# Mutating an antibody Fv against a Micrococcales metallopeptidase family protein

Our target is a metallopeptidase family protein from Micrococcales: MRSRSAAFDDAVLRAVEVCESRWSVSVADIEIGVEEVPPSDPSSWEDSVPLGRAFPADGRHRARMVLYRLPIQTRAHDRVEREALIEHVVRTQLAGLLGRPLDDEDDL

Our starting Fv, numbered sequentially along each chain, is: VH: QVQLVQSGAEVKKPGASVKVSCKASGYTFTNYYMHWVRQAPGQGLEWMGRINPNSGDTKYAPRLQDRVTMTRDTSTSTVYMELSSLRSEDTAVYYCARTEQLTLGYWGQGTTVTVSS VL: DVVMTQSPLSLPVTLGQPASISCKSSQSSSEIFGLSSLNWFQQRPGQSPRRLIYWASLRSSGVPDRFSGSGSGTDFTLKISRVEAEDVGVYYCMQITGELFTFGQGTRLEIK

Modelled complex:
Amino acid sequence: MRSRSAAFDDAVLRAVEVCESRWSVSVADIEIGVEEVPPSDPSSWEDSVPLGRAFPADGRHRARMVLYRLPIQTRAHDRVEREALIEHVVRTQLAGLLGRPLDDEDDL
Amino acid sequence: QVQLVQSGAEVKKPGASVKVSCKASGYTFTNYYMHWVRQAPGQGLEWMGRINPNSGDTKYAPRLQDRVTMTRDTSTSTVYMELSSLRSEDTAVYYCARTEQLTLGYWGQGTTVTVSS
Amino acid sequence: DVVMTQSPLSLPVTLGQPASISCKSSQSSSEIFGLSSLNWFQQRPGQSPRRLIYWASLRSSGVPDRFSGSGSGTDFTLKISRVEAEDVGVYYCMQITGELFTFGQGTRLEIK
Repeated sequence: MRSRSAAFDDAVLRAVEVCESRWSVSVADIEIGVEEVPPSDPSSWEDSVPLGRAFPADGRHRARMVLYRLPIQTRAHDRVEREALIEHVVRTQLAGLLGRPLDDEDDL
Repeated sequence: QVQLVQSGAEVKKPGASVKVSCKASGYTFTNYYMHWVRQAPGQGLEWMGRINPNSGDTKYAPRLQDRVTMTRDTSTSTVYMELSSLRSEDTAVYYCARTEQLTLGYWGQGTTVTVSS
Repeated sequence: DVVMTQSPLSLPVTLGQPASISCKSSQSSSEIFGLSSLNWFQQRPGQSPRRLIYWASLRSSGVPDRFSGSGSGTDFTLKISRVEAEDVGVYYCMQITGELFTFGQGTRLEIK
């Protein structure tokens, strides 16, 4: 039996895989993680709750992106919407880290 | 359901070339890399390379780089692996394998290539 | 060059007993979710390989929960908590380093 968190992680991996194929790139140098919630910060909570964050490489650390499971699950109303939202977050975060413009087809 | 159906067995002479096909169905062909892995009789698995079916870009194992060519035909959802200048040690079962979660999650049935003089 | 070393190469096991296979890599690989790009495959006699474990510890769909993977860095283990007759075959680890895929030499599991 597959848990809800395992299904989430698989959706993240699928989205990354599609980006690699569509853009002909490699994520080997990017750390990819999933966390339950974003770090606490009262000023951060005055804006929209983040669904993910990207951290560019800085010479000592590899580039990293993280998705926030609970905010994504709370915003999505069902499995189809959740998987589409995960795909969107992954695509936008990777595009930023790889210095790529987003394709209009990717946003549709 | 994902299916990878490979072409039939081949018998070749040393010095010839062989081209094995792998027809994909049940998914969006251009969204996933396709890999080729071979296995000589009684031996382990050897990664040969992979192709991006969207762009046609390839990466080959260094040992085979001079002799292997991978191509695809998006109109038929088919990838091809061609191995030239065949030797007896190229006798093997050749598998195509599609990525799933960035690793090899789906495998074809295998194609036996026998190289004999 | 990445070298993947499995031990043991031959593993006779009594039905119902646990089994453990080690895989060591000559260098570490990239991580996703804090998990290494280490995978385990099963090849039953006369069949294509089948993925059991991906990213060190994630179980593929349809794989029984008696199979588990663990490890990090360069040292990894596949465990079968209770060996069944259908588990006979050869088990391979595989690591992704950069864009290269490297298999271990295989471990043959057989029922004694």

Every structure and binding outcome here is predicted by computation, not measured.

## Light-chain L58N

Should we adopt light-chain L58N, the target is predicted to be held more tightly. This CDR-L2 leucine only grazes target L13, and the asparagine makes no lasting contact at all. The gains appear elsewhere: heavy-chain Y32 settles against target R14, and heavy-chain N52 adds a hydrogen bond to target S21. The local contacts don't explain the improvement, so the effect may be indirect. This variant becomes the current lead.

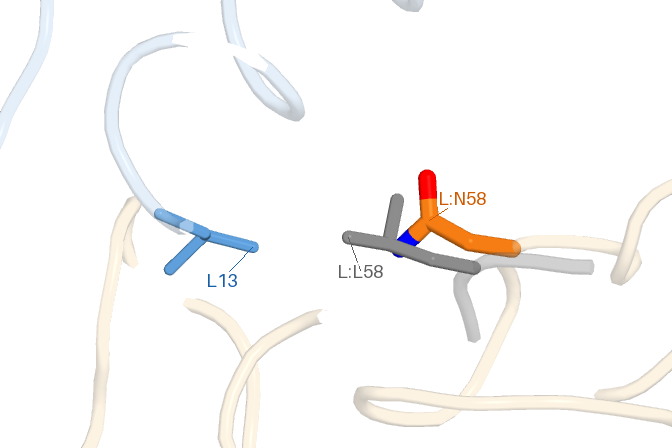
Light-chain L58N is shown near target L13, with the old side chain in gray, the new one in orange and the target in blue. Here and below, any dashes link polar atoms that lie close in one sampled model; the text goes by what most predictions agree on, which may be fewer bonds.

## Heavy-chain S55N

We make a change in CDR-H2, heavy-chain S55N, and predicted binding stays about the same. Serine hydrogen-bonds to target S24, and so does asparagine, which suggests that either small polar side chain can do the job. We keep the current lead.

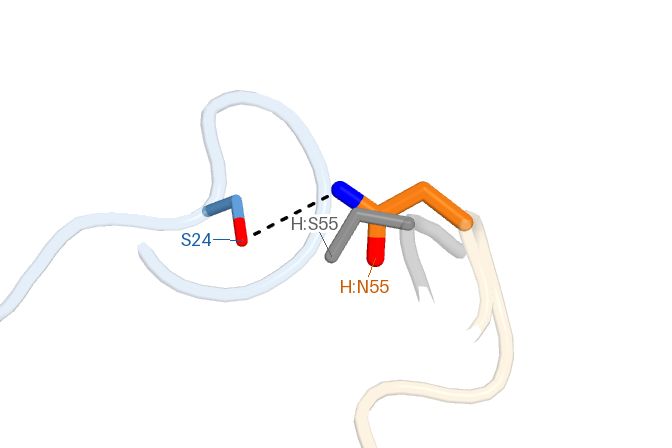
Heavy-chain S55N is shown beside target S24.

## Heavy-chain L102V

The heavy-chain L102V variant is predicted to engage the target far less strongly than the current lead does. This CDR-H3 leucine lies against V16 and E17 on a target helix, while its backbone hydrogen-bonds to that same E17. With valine, the complex cannot be modelled reliably, so we have no new contacts to read. Valine is shorter and branches closer to the backbone, and it may fail to cover this surface. Leucine stays.

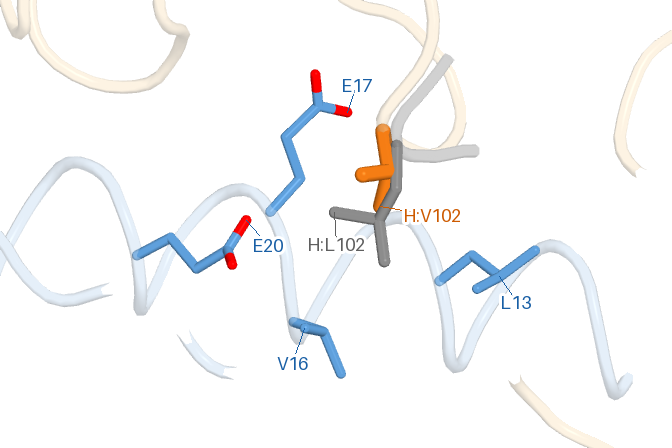
Heavy-chain L102V is shown with target L13, V16, E17 and E20.

## Light-chain F33L

Once light-chain F33L is in place, the antibody is expected to bind more tightly. This CDR-L1 phenylalanine touches D9, V12 and L13 on the target helix and I32, G33 and V34 on a target strand, with a backbone-to-backbone hydrogen bond to target I32. Leucine keeps everything except the contact with target L13, which light-chain W55 now picks up.

The other chain adjusts too. Heavy-chain N31 and Y32 gain backbone hydrogen bonds to target S21 while releasing target V18 and R14, respectively, and heavy-chain N52 loses a bond to target S21. Perhaps the smaller hydrophobic side chain lets the whole Fv sit more comfortably. We carry F33L forward.

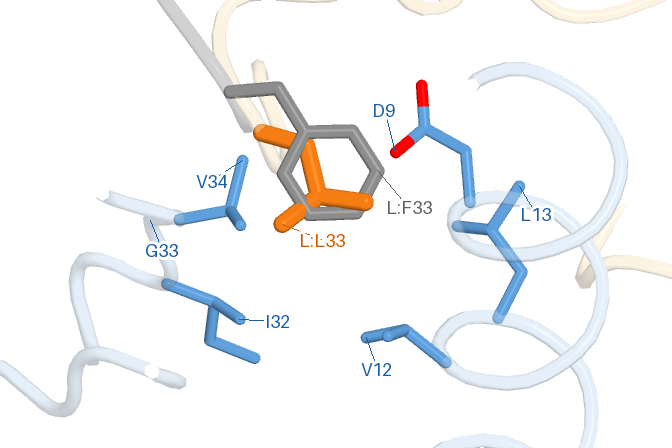
Light-chain F33L is shown among target D9, V12, L13, I32, G33 and V34.

## Heavy-chain Y32H with light-chain L33Y

Should we adopt heavy-chain Y32H and light-chain L33Y together, the predicted hold on the target is far weaker. In the current lead, heavy-chain Y32 in CDR-H1 rests on target E17 and bonds through its backbone to target S21, while light-chain L33 spans helix and strand. The variant yields no trustworthy binding geometry. A tyrosine hydroxyl could be awkward beside target V12 and V34, but with two simultaneous mutations we can't assign the blame. We take neither forward from this variant.

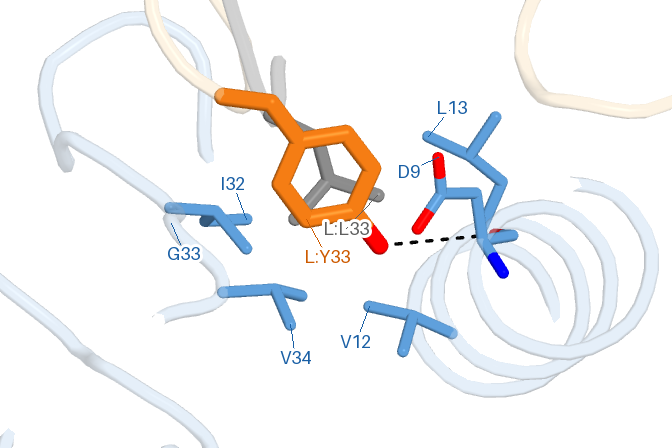
Light-chain L33Y is shown with target D9, V12, L13, I32, G33 and V34.

## Light-chain E99R

We reverse a charge in CDR-L3 with light-chain E99R, and the computed outcome is a steep decline in binding. The glutamate leans on S26 in a target loop, and with arginine the antibody's placement becomes uncertain. That modest contact hardly explains so large an effect, though the extra length or the positive charge may be disruptive. We keep glutamate.

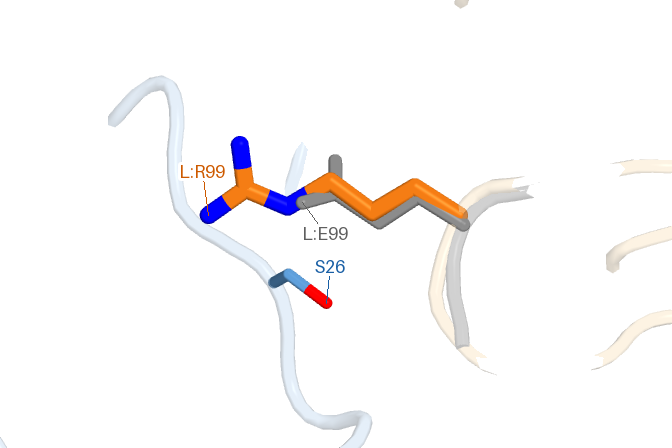
Light-chain E99R, laid onto the earlier design's pose, is shown beside target S26.

## Heavy-chain N31G with light-chain I32A

The variant carrying heavy-chain N31G and light-chain I32A engages the target much less strongly than the current lead, according to the prediction. Heavy-chain N31 in CDR-H1 makes a backbone hydrogen bond to target S21, and light-chain I32 in CDR-L1 nestles against target L13 and target I32. No dependable arrangement emerges for the variant. Glycine may loosen one loop while alanine strips hydrophobic surface from the other, but we can't separate those effects. The current lead stands.

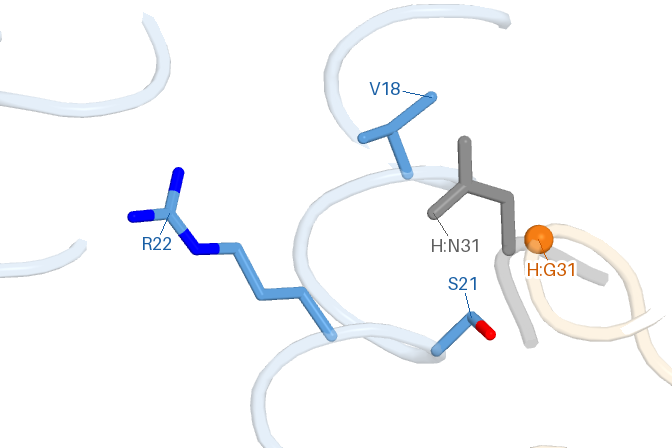
Heavy-chain N31G is shown with target V18, S21 and R22.

## Heavy-chain E100H

Once heavy-chain E100H is introduced, the antibody is predicted to bind much as before. This CDR-H3 position hydrogen-bonds to target E17 through its backbone, and histidine preserves that bond, which probably explains the tolerance. Heavy-chain Q101 gains a hydrogen bond to the backbone of target R14, and light-chain L35 meets target D9, without evident benefit. We stay with the current lead.

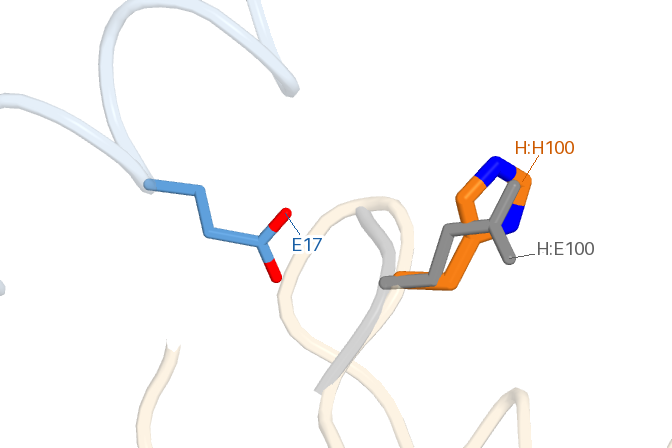
Heavy-chain E100H is shown next to target E17.

## Heavy-chain D57L

Should we adopt heavy-chain D57L, we expect the target to be held far more weakly. The CDR-H2 aspartate hydrogen-bonds to target S24, whereas leucine scarcely brushes it. Leucine's side chain has nothing to offer a hydroxyl group, so the likely cost is a lost polar partner for this target loop. Aspartate stays.

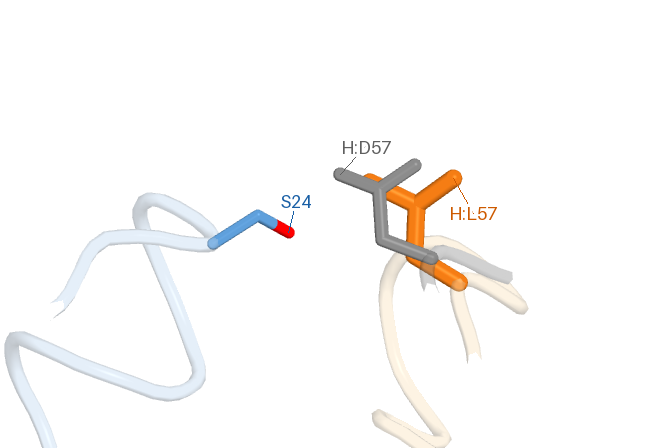
Heavy-chain D57L is shown beside target S24.

## Light-chain Y54D

We make a framework mutation, light-chain Y54D, and the outcome is a large drop in predicted binding. Tyrosine hydrogen-bonds to target D10, while aspartate finds no stable contact. It is probably too short, and its negative charge may repel that acidic partner. New hydrogen bonds, from heavy-chain N52 to target S24 and from light-chain N58 to target R2, don't make up the difference. We keep tyrosine.

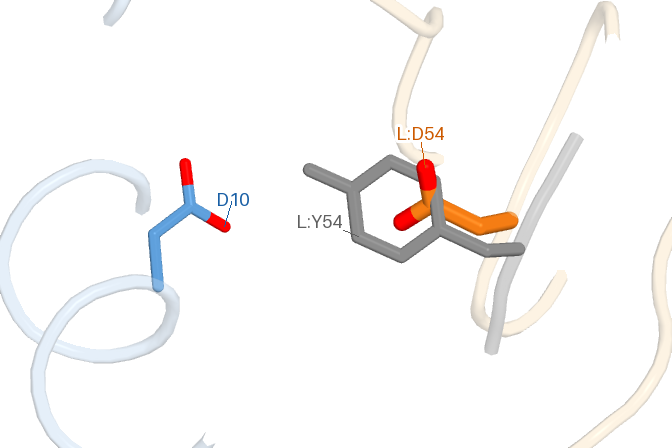
Light-chain Y54D is shown with target D10.

## Heavy-chain Q101L

The heavy-chain Q101L variant is modelled as engaging the target more strongly than the current lead does. In CDR-H3, glutamine touches target L13 and makes a backbone hydrogen bond to target E17. Leucine retains both and also lies against target D10 and R14. Remember that charged residues have nonpolar carbons too, and leucine plausibly suits the patch these form around target L13.

Elsewhere, heavy-chain N52 gains a hydrogen bond to target S24, and light-chain L35 reaches target D9. This variant is now the current lead.

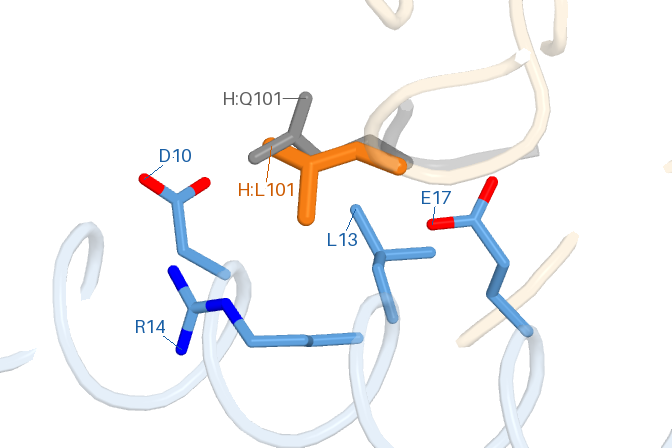
Heavy-chain Q101L is shown with target D10, L13, R14 and E17.

## Heavy-chain T99K

Once heavy-chain T99K is in place, the antibody is predicted to bind more loosely. The CDR-H3 threonine hydrogen-bonds to target E17. Lysine merely lies along that residue and forms a salt bridge with target E20, while light-chain L35 loses touch with target D9. A salt bridge looks attractive, but here it apparently doesn't repay what is given up. Threonine stays.

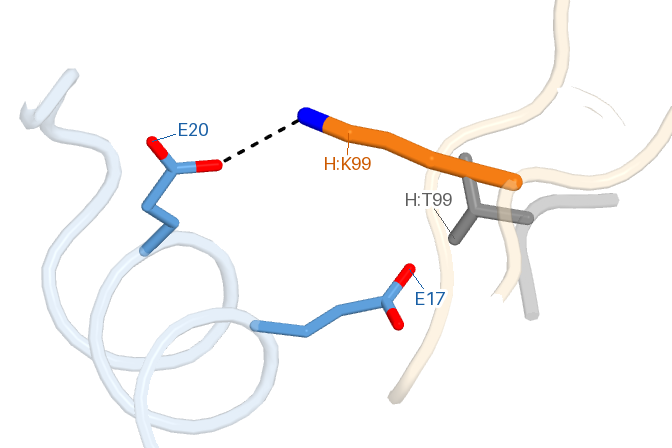
Heavy-chain T99K is shown with target E17 and E20.

## Heavy-chain T30Q

Should we adopt heavy-chain T30Q, the target is predicted to be held about equally tightly. This CDR-H1 position keeps its backbone hydrogen bond to target S21, and glutamine adds contact with target R22. Meanwhile, heavy-chain N31 loses its backbone bond to target S21, and heavy-chain N52 trades its hydrogen bond with target S24 for simple packing. The gains and losses may cancel, and the current lead is unchanged.

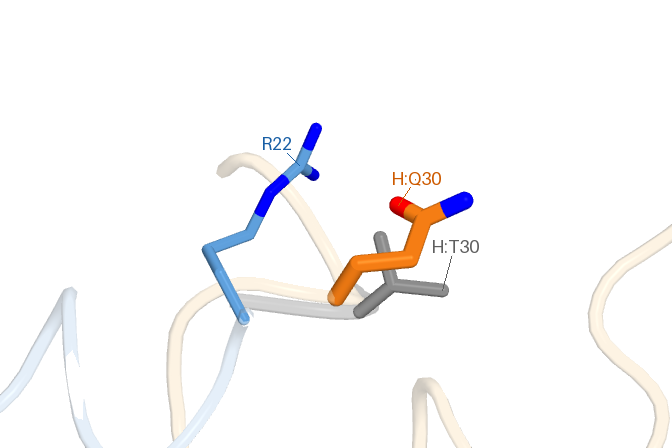
Heavy-chain T30Q is shown beside target R22.

## Heavy-chain L102V alongside L101

We return to heavy-chain L102V, now with leucine as its neighbor at position 101, and the predicted outcome is a decline in binding. This time we can read the contacts. Valine keeps both the backbone hydrogen bond and the packing with target E17, but it no longer reaches target V16. That supports the idea that leucine's length matters in both backgrounds, and we retain it.

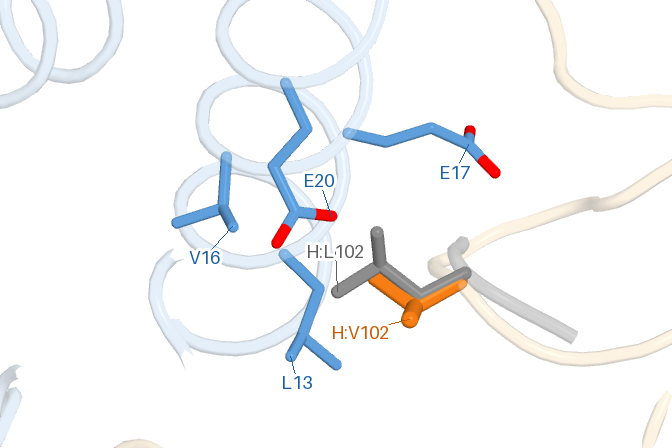
Heavy-chain L102V is shown near target L13, V16, E17 and E20.

## Heavy-chain Y32H with heavy-chain N52T

The variant combining heavy-chain Y32H and N52T is predicted to engage the target more strongly than the current lead does. Histidine preserves tyrosine's contact with target E17 and its backbone bond to target S21, and adds a hydrogen bond to that E17. In CDR-H2, threonine rests against target S21 and S24, where asparagine makes hydrogen bonds.

Nearby, heavy-chain Y33 gains a hydrogen bond to the backbone of target V25, and heavy-chain N31 exchanges its backbone bond to target S21 for contact with target V18. Neither mutation is tested alone, so the credit belongs to the pair, and both join the current lead. Since histidine is acceptable here, light-chain L33Y becomes the likelier culprit in the earlier pairing, although the background differs.

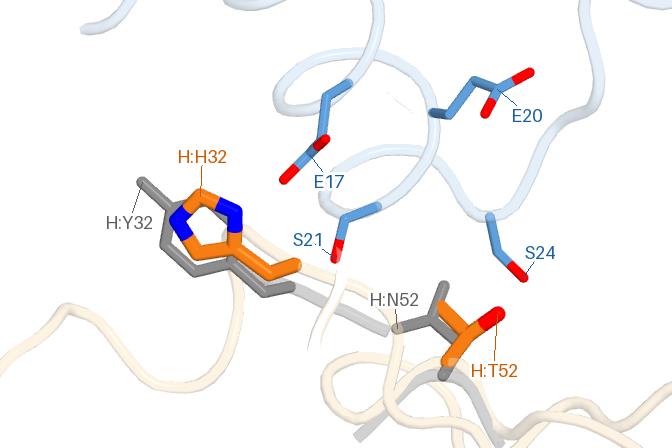
Heavy-chain N52T and Y32H are shown with target E17, E20, S21 and S24.

## Heavy-chain L101R with light-chain L33F

Once heavy-chain L101R and light-chain L33F are introduced, the antibody is expected to bind more loosely. Arginine keeps leucine's contacts and adds a salt bridge with target D10, but it also puts positive charge close to target R14. Phenylalanine regains target L13, while light-chain W55 loses that contact and light-chain Y54 stops packing against target D10.

Our earlier comparison favors leucine at light-chain 33, so the reversal probably contributes. Charge repulsion may add to the cost, but arginine's own effect isn't isolated. We keep neither mutation.

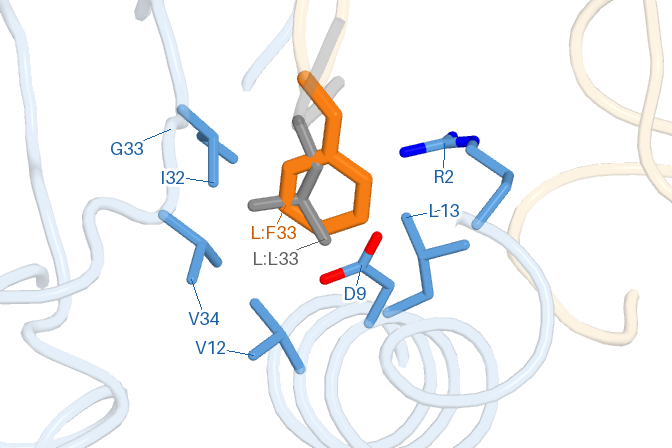
Light-chain L33F is shown with target R2, D9, V12, L13, I32, G33 and V34.

## Light-chain L58N and F33L with heavy-chain Y32H, N52T and Q101L

Our best design overall carries these five mutations. It is predicted to bind far better than the starting Fv, and its interface is modelled with confidence.

Here is its sequence: VH: QVQLVQSGAEVKKPGASVKVSCKASGYTFTNHYMHWVRQAPGQGLEWMGRITPNSGDTKYAPRLQDRVTMTRDTSTSTVYMELSSLRSEDTAVYYCARTELLTLGYWGQGTTVTVSS VL: DVVMTQSPLSLPVTLGQPASISCKSSQSSSEILGLSSLNWFQQRPGQSPRRLIYWASNRSSGVPDRFSGSGSGTDFTLKISRVEAEDVGVYYCMQITGELFTFGQGTRLEIK

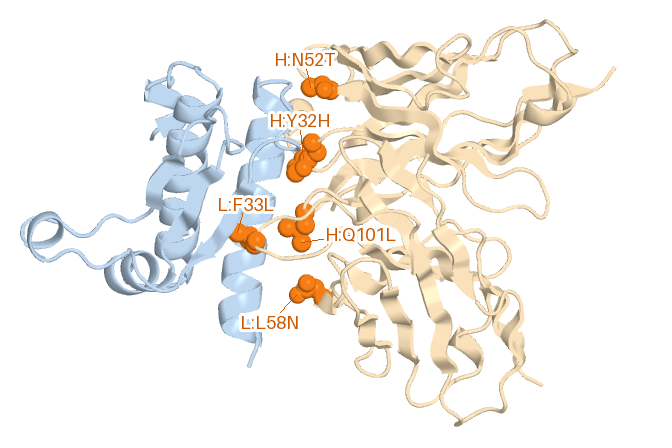
The whole final complex is shown with the target in pale blue, the antibody in pale orange and the side chains that differ from the start as orange spheres.

So what does this target want? The predictions favor a binder that surrounds target E17 with hydrogen bonds, from the side chains of heavy-chain H32 and T99 and the backbones of heavy-chain L101 and L102. They also favor medium-sized hydrophobic side chains. Those two leucines cover the target helix, while light-chain I32 and L33 bridge helix and strand, with light-chain W55 joining in on target L13.

Around that core, the predictions favor polar partners: light-chain Y54 for target D10, and heavy-chain D57 for target S24. Heavy-chain T52 is favored together with H32, and light-chain N58 and E99 are preferred for reasons the contacts leave unclear. Heavy-chain positions 30, 55 and 100 tolerate the mutations we have seen, each of which preserves that position's hydrogen bond.

They argue against shortening heavy-chain L102, putting an aromatic ring at light-chain 33, making heavy-chain 57 hydrophobic, or facing target D10 with an aspartate. And although this target surface offers several acidic residues, every variant that introduces lysine or arginine is predicted to bind more weakly, even when it gains a salt bridge.